# Reading a nanobody interface on Pelobates chemerin

A proline in a loop, flanked by a tryptophan, lysines and other polar residues, is the landmark of this site on retinoic acid receptor responder protein 2 (chemerin) from Pelobates. The binder is a nanobody, numbered sequentially along its chain, as is the target. All structures and binding effects here come from computation, not from measurement.

Target sequence: MTRFTGAPWMVCVLLSLTVYAEIPKNELTDRQTQAVNIVMEHFHKREHIQNAFNVFSITEATETEFSAGAFVHLQFTLKPTTCRKHQWKQPDCKITKDPRSFHCLACFKFQYGSHQVMSEVKDCVLQRHLSAERKQKWTESCSEVKHKDERPGLLLPGVYSFLKSGNQ

Starting nanobody: QVQLVESGGALVQPGGSLRLSCAASGFTARHYVVRWYRQAPGKEREWVAGMNTLFSSISYEDSVKGRFTISRDDARNTVYLQMNSLKPEDTAVYYCNVENEDEYWGQGTQVTVSS

Modelled complex:
Amino acid sequence: MTRFTGAPWMVCVLLSLTVYAEIPKNELTDRQTQAVNIVMEHFHKREHIQNAFNVFSITEATETEFSAGAFVHLQFTLKPTTCRKHQWKQPDCKITKDPRSFHCLACFKFQYGSHQVMSEVKDCVLQRHLSAERKQKWTESCSEVKHKDERPGLLLPGVYSFLKSGNQ
Amino acid sequence: QVQLVESGGALVQPGGSLRLSCAASGFTARHYVVRWYRQAPGKEREWVAGMNTLFSSISYEDSVKGRFTISRDDARNTVYLQMNSLKPEDTAVYYCNVENEDEYWGQGTQVTVSS
Repeated sequence: MTRFTGAPWMVCVLLSLTVYAEIPKNELTDRQTQAVNIVMEHFHKREHIQNAFNVFSITEATETEFSAGAFVHLQFTLKPTTCRKHQWKQPDCKITKDPRSFHCLACFKFQYGSHQVMSEVKDCVLQRHLSAERKQKWTESCSEVKHKDERPGLLLPGVYSFLKSGNQ
Repeated sequence: QVQLVESGGALVQPGGSLRLSCAASGFTARHYVVRWYRQAPGKEREWVAGMNTLFSSISYEDSVKGRFTISRDDARNTVYLQMNSLKPEDTAVYYCNVENEDEYWGQGTQVTVSS
């Protein structure tokens, strides 16, 4: 009678199954936050924008992970604040009752490990000018960003070299 | 269903410290701006401190810089205002304000600085 009968492996397996990496619904990821900041900086550099705008609502926020990076899709609205455009980050900038609203799209493909943006589309339009046709163009543009270099039917390295000409 | 409840207001001596709390319930926004305001008797409500959680920015009204600190605890859905080196002119009702798609106000908590 000399057999080791303990089975600690079951406990370790159960403990490893409790490690679950899921993004909390009430928080944006670091990449999503970076994408919002890029859009906001670009928006406030527009010549016709004089007041600071703040994010009013986030209507879509998704992130798809790849081994080489991530694809981020965001849609959000902006409303004008009491501040001048160069102060757009300041928390004392209160949203005004001005009914103007912009609707923004951000689709970004990030390279893993470098925080480098590989491809992007961003667009902010007045809500009253947002048409179904524009939303369809947004969907198409985001699909192109998401699937850059992901061509069906690539079987050989040589074929891949000839097909590297996806939209740039 | 969103409720903001301030607490921690008290009577303190000059030079003392207080920590105000603003507890939120029914609130699940992915981003928000939190502000503290105060209103002394016979005066207009004035902004004191703010935090924009999306851009990780914090700012203070000049008269409280270096004495007041805004912070948050996401696990408890609570925002704090640490007030140090309190002065009689800090006497006011302090209000918590949260802004996202909607704007929410607490009922206020009284801070009195008097010897």

The proline is target P91, in the loop from W88 to I95. Nearby lie a strand (N54 to I58), a helix (T33, V36, N37) and another loop (N26 to L28). Each mutant is built on the running best, initially the starting nanobody, and compared with it.

## The loop around P91

Binder E99, in CDR3, rests against target I95. Categorise the predicted effect of E99D: affinity-enhancing, affinity-reducing, or affinity-neutral.

Result: Strongly affinity-reducing, by prediction. The mutant cannot be placed on the target with confidence, so its contacts are unknown. Aspartate keeps the charge but is one methylene shorter, suggesting that reach matters here.

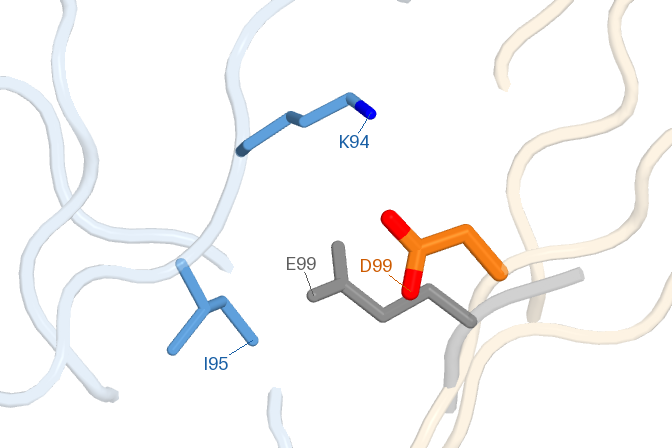
E99D near target K94 and I95, with the old side chain gray, the new one orange and target residues blue. These views use one predicted model apiece and draw its polar contacts as dashes; the description keeps to bonds found in a majority of the models.

In CDR2, binder S57 lies against target K89 and hydrogen-bonds to its backbone, while binder S59 touches P91. Predict the direction in which S57E/S59H shifts affinity.

Result: Neither direction; affinity is expected to stay about the same. E57 still touches K89 but loses the hydrogen bond, and H59 contacts target Q90 as well as P91. The changes may offset each other, and neither is kept.

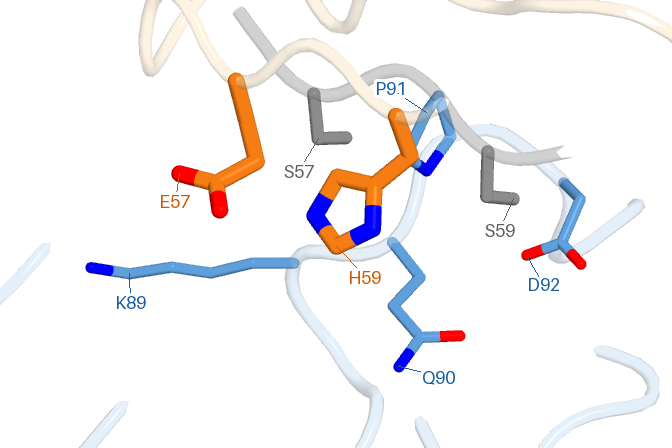
S57E/S59H beside target K89, Q90, P91 and D92.

Binder S57 thus still has its hydrogen bond to the target K89 backbone. Does S57V weaken or strengthen the modelled association?

Result: It greatly strengthens the modelled association and becomes the running best. V57 stays against K89, and binder N52 now bonds to that backbone. Binder H31 loses touch with target S57, and binder F55 with target M40. A small nonpolar side chain probably suits the lysine's hydrocarbon stem, especially when a neighbour supplies the hydrogen bond.

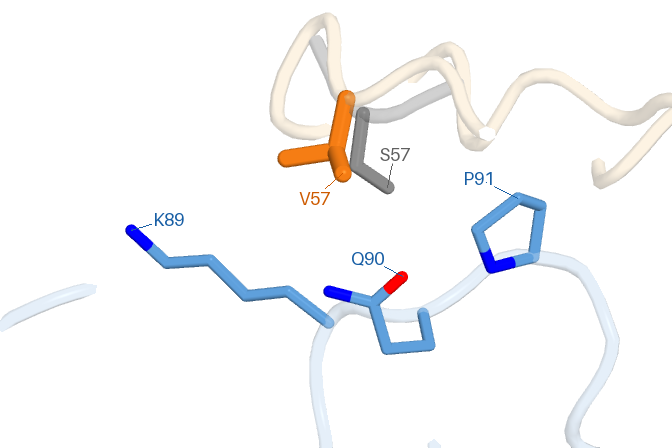
S57V beside target K89, Q90 and P91.

## The N26 loop and the surface between helix and W88

Binder R30, in CDR1, touches target N26 and I58. Binder F55, in CDR2, spans target V36, N37, W88 and K89. Determine whether R30T/F55I retains, exceeds, or falls short of the predicted binding of the running best.

Result: It falls far short in the prediction. T30 only grazes the target, and I55 keeps N37, W88 and K89 but gives up V36. Binder L54 picks up V36, among other new contacts, while binder N52 loses its bond to K89. Either substitution could be responsible.

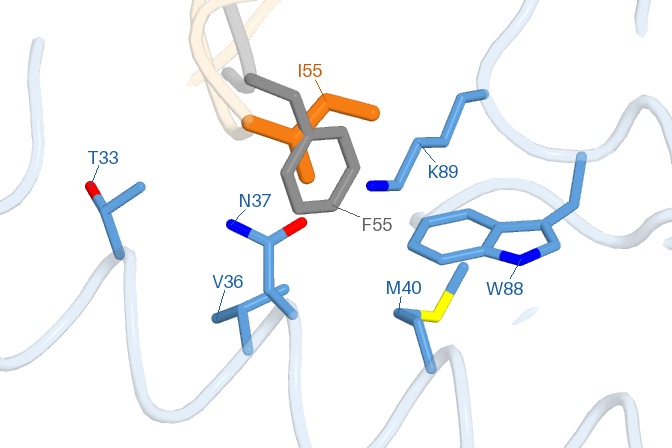
F55I amid target V36, N37, W88 and K89.

Binder R30 and F55 start from those same contacts. Is R30M/F55L predicted to be affinity-enhancing, affinity-reducing, or affinity-neutral?

Result: Predicted to be strongly affinity-reducing. M30 merely brushes target E27, and L55 keeps only W88. Binder H31 gains a hydrogen bond to the target F56 backbone, but the bonds from binder N52 to K89 and binder E101 to target S57 disappear. Thinner contact at both positions is a plausible cause.

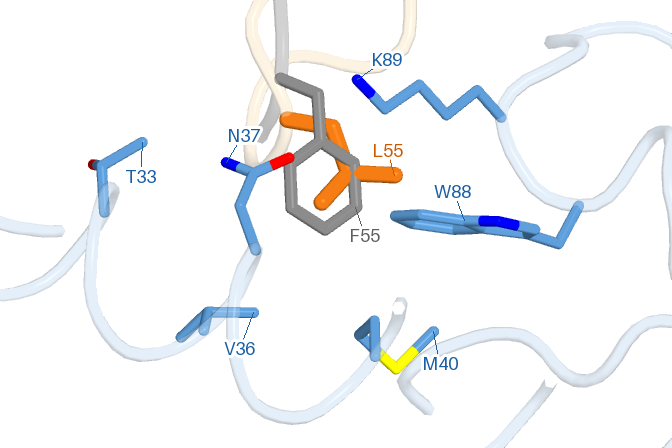
F55L amid target V36, N37, W88 and K89.

Binder R30 meets target N26 and I58, and binder V33 sits against P91. In which direction is R30Y/V33I expected to shift affinity?

Result: Neither; affinity is likely about unchanged. Y30 keeps both partners and adds target L28 and A61, I33 stays on P91, and binder F55 reaches target T33. The broader contact brings no clear predicted gain, so the running best stands.

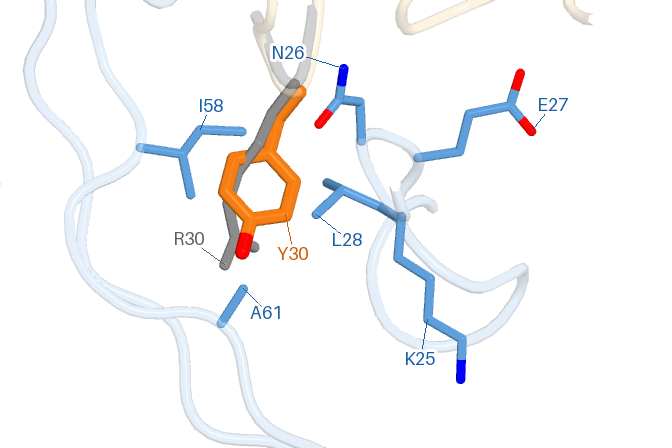
R30Y near target N26, L28, I58 and A61, with the old binder laid onto the new pose.

Binder R30 again starts on target N26 and I58, and binder S59 on P91. Does R30K/S59T weaken or strengthen the computed association?

Result: It weakens the computed association. K30 holds I58 but loses N26, and T59 remains against P91. Positive charge alone may not replace arginine's broad, flat tip, although S59T could also contribute.

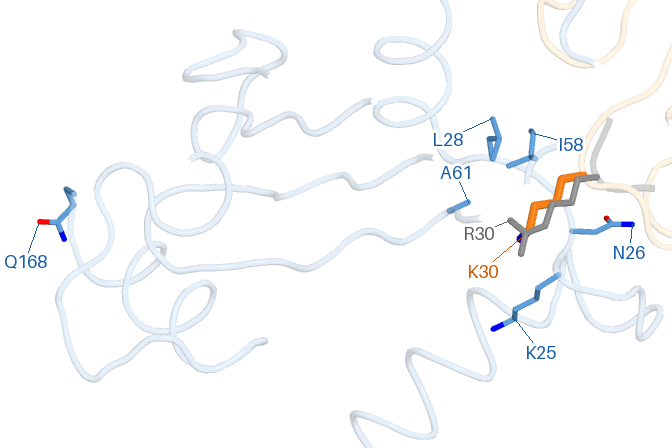
R30K near target N26, L28 and I58.

Binder V34 has no steady target contact, whereas binder F55 touches target V36, N37, W88 and K89. Does V34M/F55T retain, exceed, or fall short of the running best's predicted binding?

Result: It exceeds that predicted binding, and both substitutions are carried forward. M34 also lacks steady contact. T55 leaves the helix, keeps W88 and K89, and takes over the K89 backbone bond from binder N52. Binder L54 trades target L28 for a backbone hydrogen bond to N37, binder R30 reaches L28, and binder D74 no longer sits near the like-charged target E27. Threonine offers a hydroxyl that isoleucine and leucine lack, which may help, but its share cannot be separated from that of V34M.

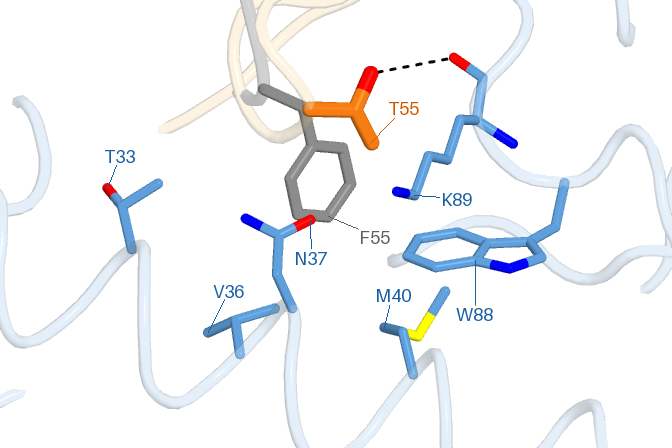
F55T amid target V36, N37, W88 and K89.

## CDR2 and its neighbours along the strand and loops

Binder M51 hardly reaches target P91, while binder N52 rests on it. Categorise M51W/N52H by its predicted effect on affinity.

Result: Predicted to be affinity-enhancing; this is the new running best. W51 still only skims P91. H52 keeps P91 and also touches and hydrogen-bonds to target N54. Bridging loop and strand is a likely benefit, though W51 might help by shaping CDR2.

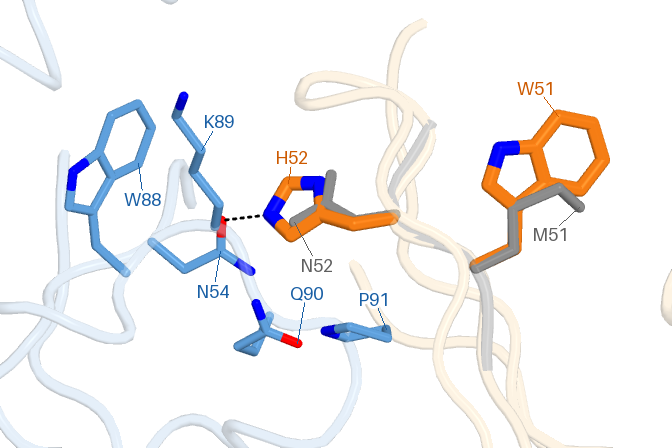
M51W/N52H near target N54, W88, K89 and P91.

Binder V57 lies against target K89. Predict the direction in which V57I shifts affinity.

Result: Downward; affinity likely drops. I57 still touches K89, and binder A24, F27 and Y32 newly meet target I23. These contacts do not explain the drop, though the extra carbon may fit less well.

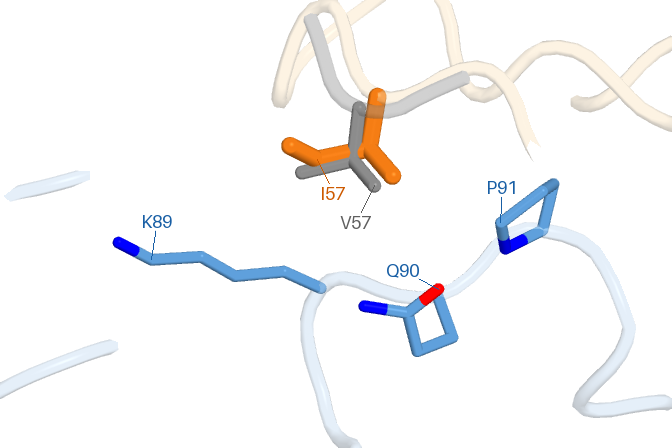
V57I beside target K89, Q90 and P91.

Binder T28, in CDR1, makes a backbone hydrogen bond to target N26. Does T28Q weaken or strengthen the predicted association?

Result: It does neither appreciably in the prediction, and is not kept. Q28 has no steady target contact, which suggests that this hydrogen bond contributes little.

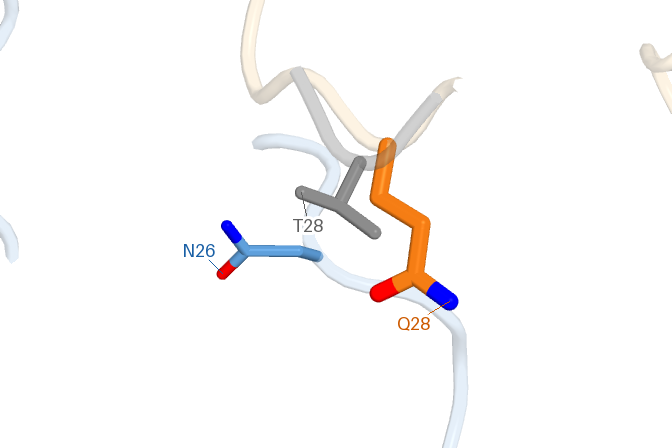
T28Q beside target N26.

Binder V57 touches target K89, and binder N100 only brushes target F56 and I95. Determine whether V57L/N100S retains, exceeds, or falls short of the running best's modelled binding.

Result: It falls short in the model. L57 spreads over K89, Q90 and P91, S100 remains marginal, and binder H31 loses target S57. As with isoleucine, a nonpolar side chain larger than valine may be a poorer fit, but N100S is not ruled out.

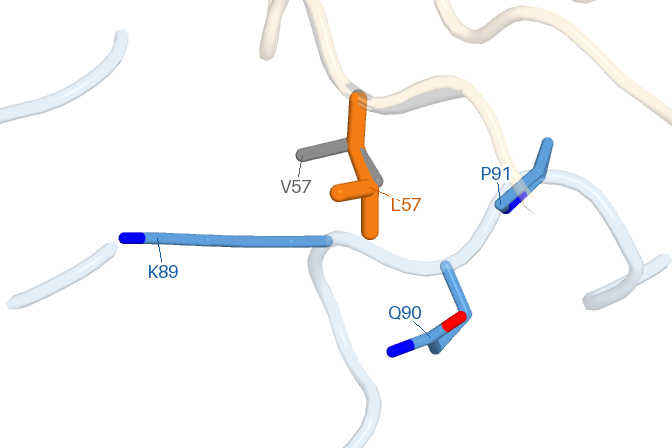
V57L beside target K89, Q90 and P91, with the old binder laid onto the new pose.

Binder S59 now hydrogen-bonds to target Q90 besides touching P91. Binder E99 lies against target I95 and bonds to its backbone. Is S59T/E99N computed to be affinity-enhancing, affinity-reducing, or affinity-neutral?

Result: Computed to be affinity-reducing. T59 keeps P91 but loses the Q90 bond, and N99 has no steady contact. Like aspartate, asparagine is probably too short for I95. However, S59T also appeared in an earlier mutant with weaker predicted binding, so both substitutions are suspect.

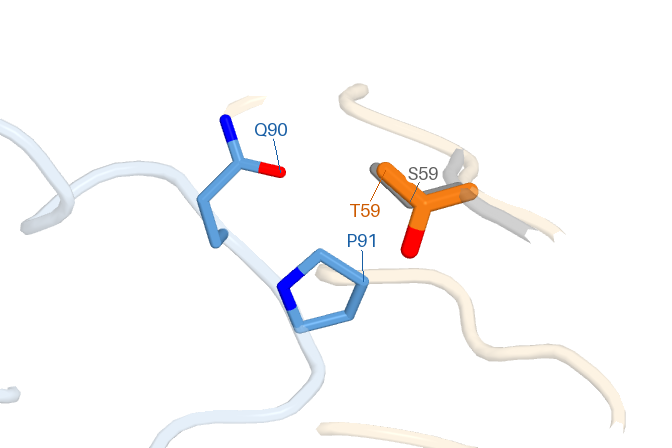
S59T beside target Q90 and P91.

Binder H52 touches target P91 and N54, hydrogen-bonding to the latter, and binder V57 meets K89. Which way is H52Q/V57S predicted to move affinity?

Result: Downward; affinity likely drops sharply. Q52 keeps only P91, S57 regains its bond to the K89 backbone, and binder R72 comes near the like-charged target K25. Undoing the favorable valine probably costs something, as may losing the link to N54.

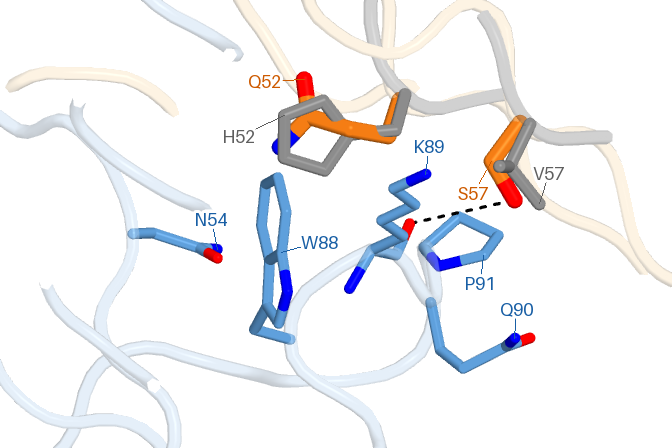
H52Q/V57S near target N54, K89, Q90 and P91.

Binder H52 bridges target N54 and P91, and binder E101 lies along target F56 and S57. Does H52R/E101K weaken or strengthen the modelled association?

Result: It greatly weakens the modelled association. R52 keeps histidine's contacts, including the N54 bond, and adds K89. K101 makes a backbone-to-backbone bond with F56 but leaves target S57. Binder L54 gains V36, while binder H31 loses its F56 bond and its contact with target S57. Added positive charge near a lysine-bearing loop, or a disturbed strand contact, could explain the drop; neither substitution is isolated.

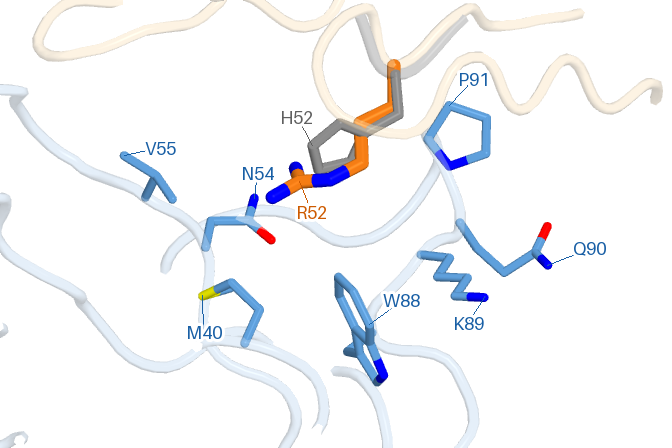
H52R near target N54, W88, K89 and P91.

## What the target wants

The overall best design carries V34M/M51W/N52H/F55T/S57V. It is predicted to bind far better than the starting nanobody, with a confidently modelled interface.

Final nanobody: QVQLVESGGALVQPGGSLRLSCAASGFTARHYVMRWYRQAPGKEREWVAGWHTLTSVISYEDSVKGRFTISRDDARNTVYLQMNSLKPEDTAVYYCNVENEDEYWGQGTQVTVSS

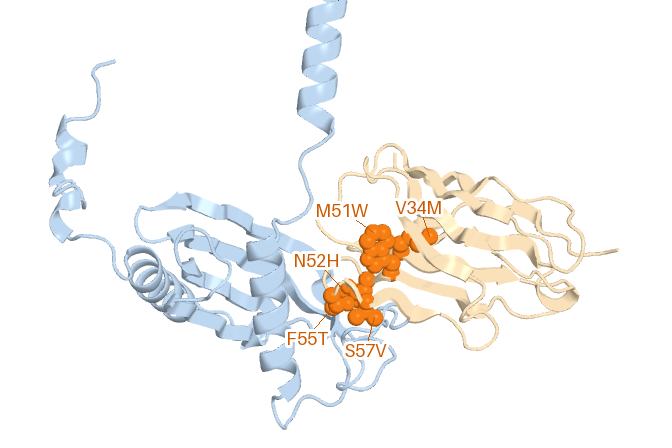
The whole final complex, with the target pale blue, the binder pale orange and side chains that differ from the start shown as orange spheres.

The predictions favor a binder that surrounds target P91 and hydrogen-bonds to the backbone of its loop. Binder V33, H52 and S59 contact the proline, while T55 bonds to the backbone of K89, R35 to that of P91 and C93, and E99 to that of I95. Binder H31 bonds to the strand backbone at V55 and F56, with binder E101 alongside. Salt bridges join binder E103 to target K94 and binder R72 to target E27.

The clearest predicted preferences, each shown by a single substitution, are compact valine at binder position 57 and glutamate rather than the shorter aspartate at 99. With less certainty, the predictions favor threonine at 55 and histidine at 52, which arrive together with M34 and W51 respectively, and a broad arginine or tyrosine at 30. Position 28 appears tolerant of glutamine.

They argue against serine or isoleucine at 57 and shorter side chains at 99. From paired substitutions only, they also discourage leucine at 57, isoleucine or leucine at 55, threonine at 59, threonine, methionine or lysine at 30, glutamine at 52, and added positive charge at 52 and 101. More contacts alone do not reliably raise predicted affinity.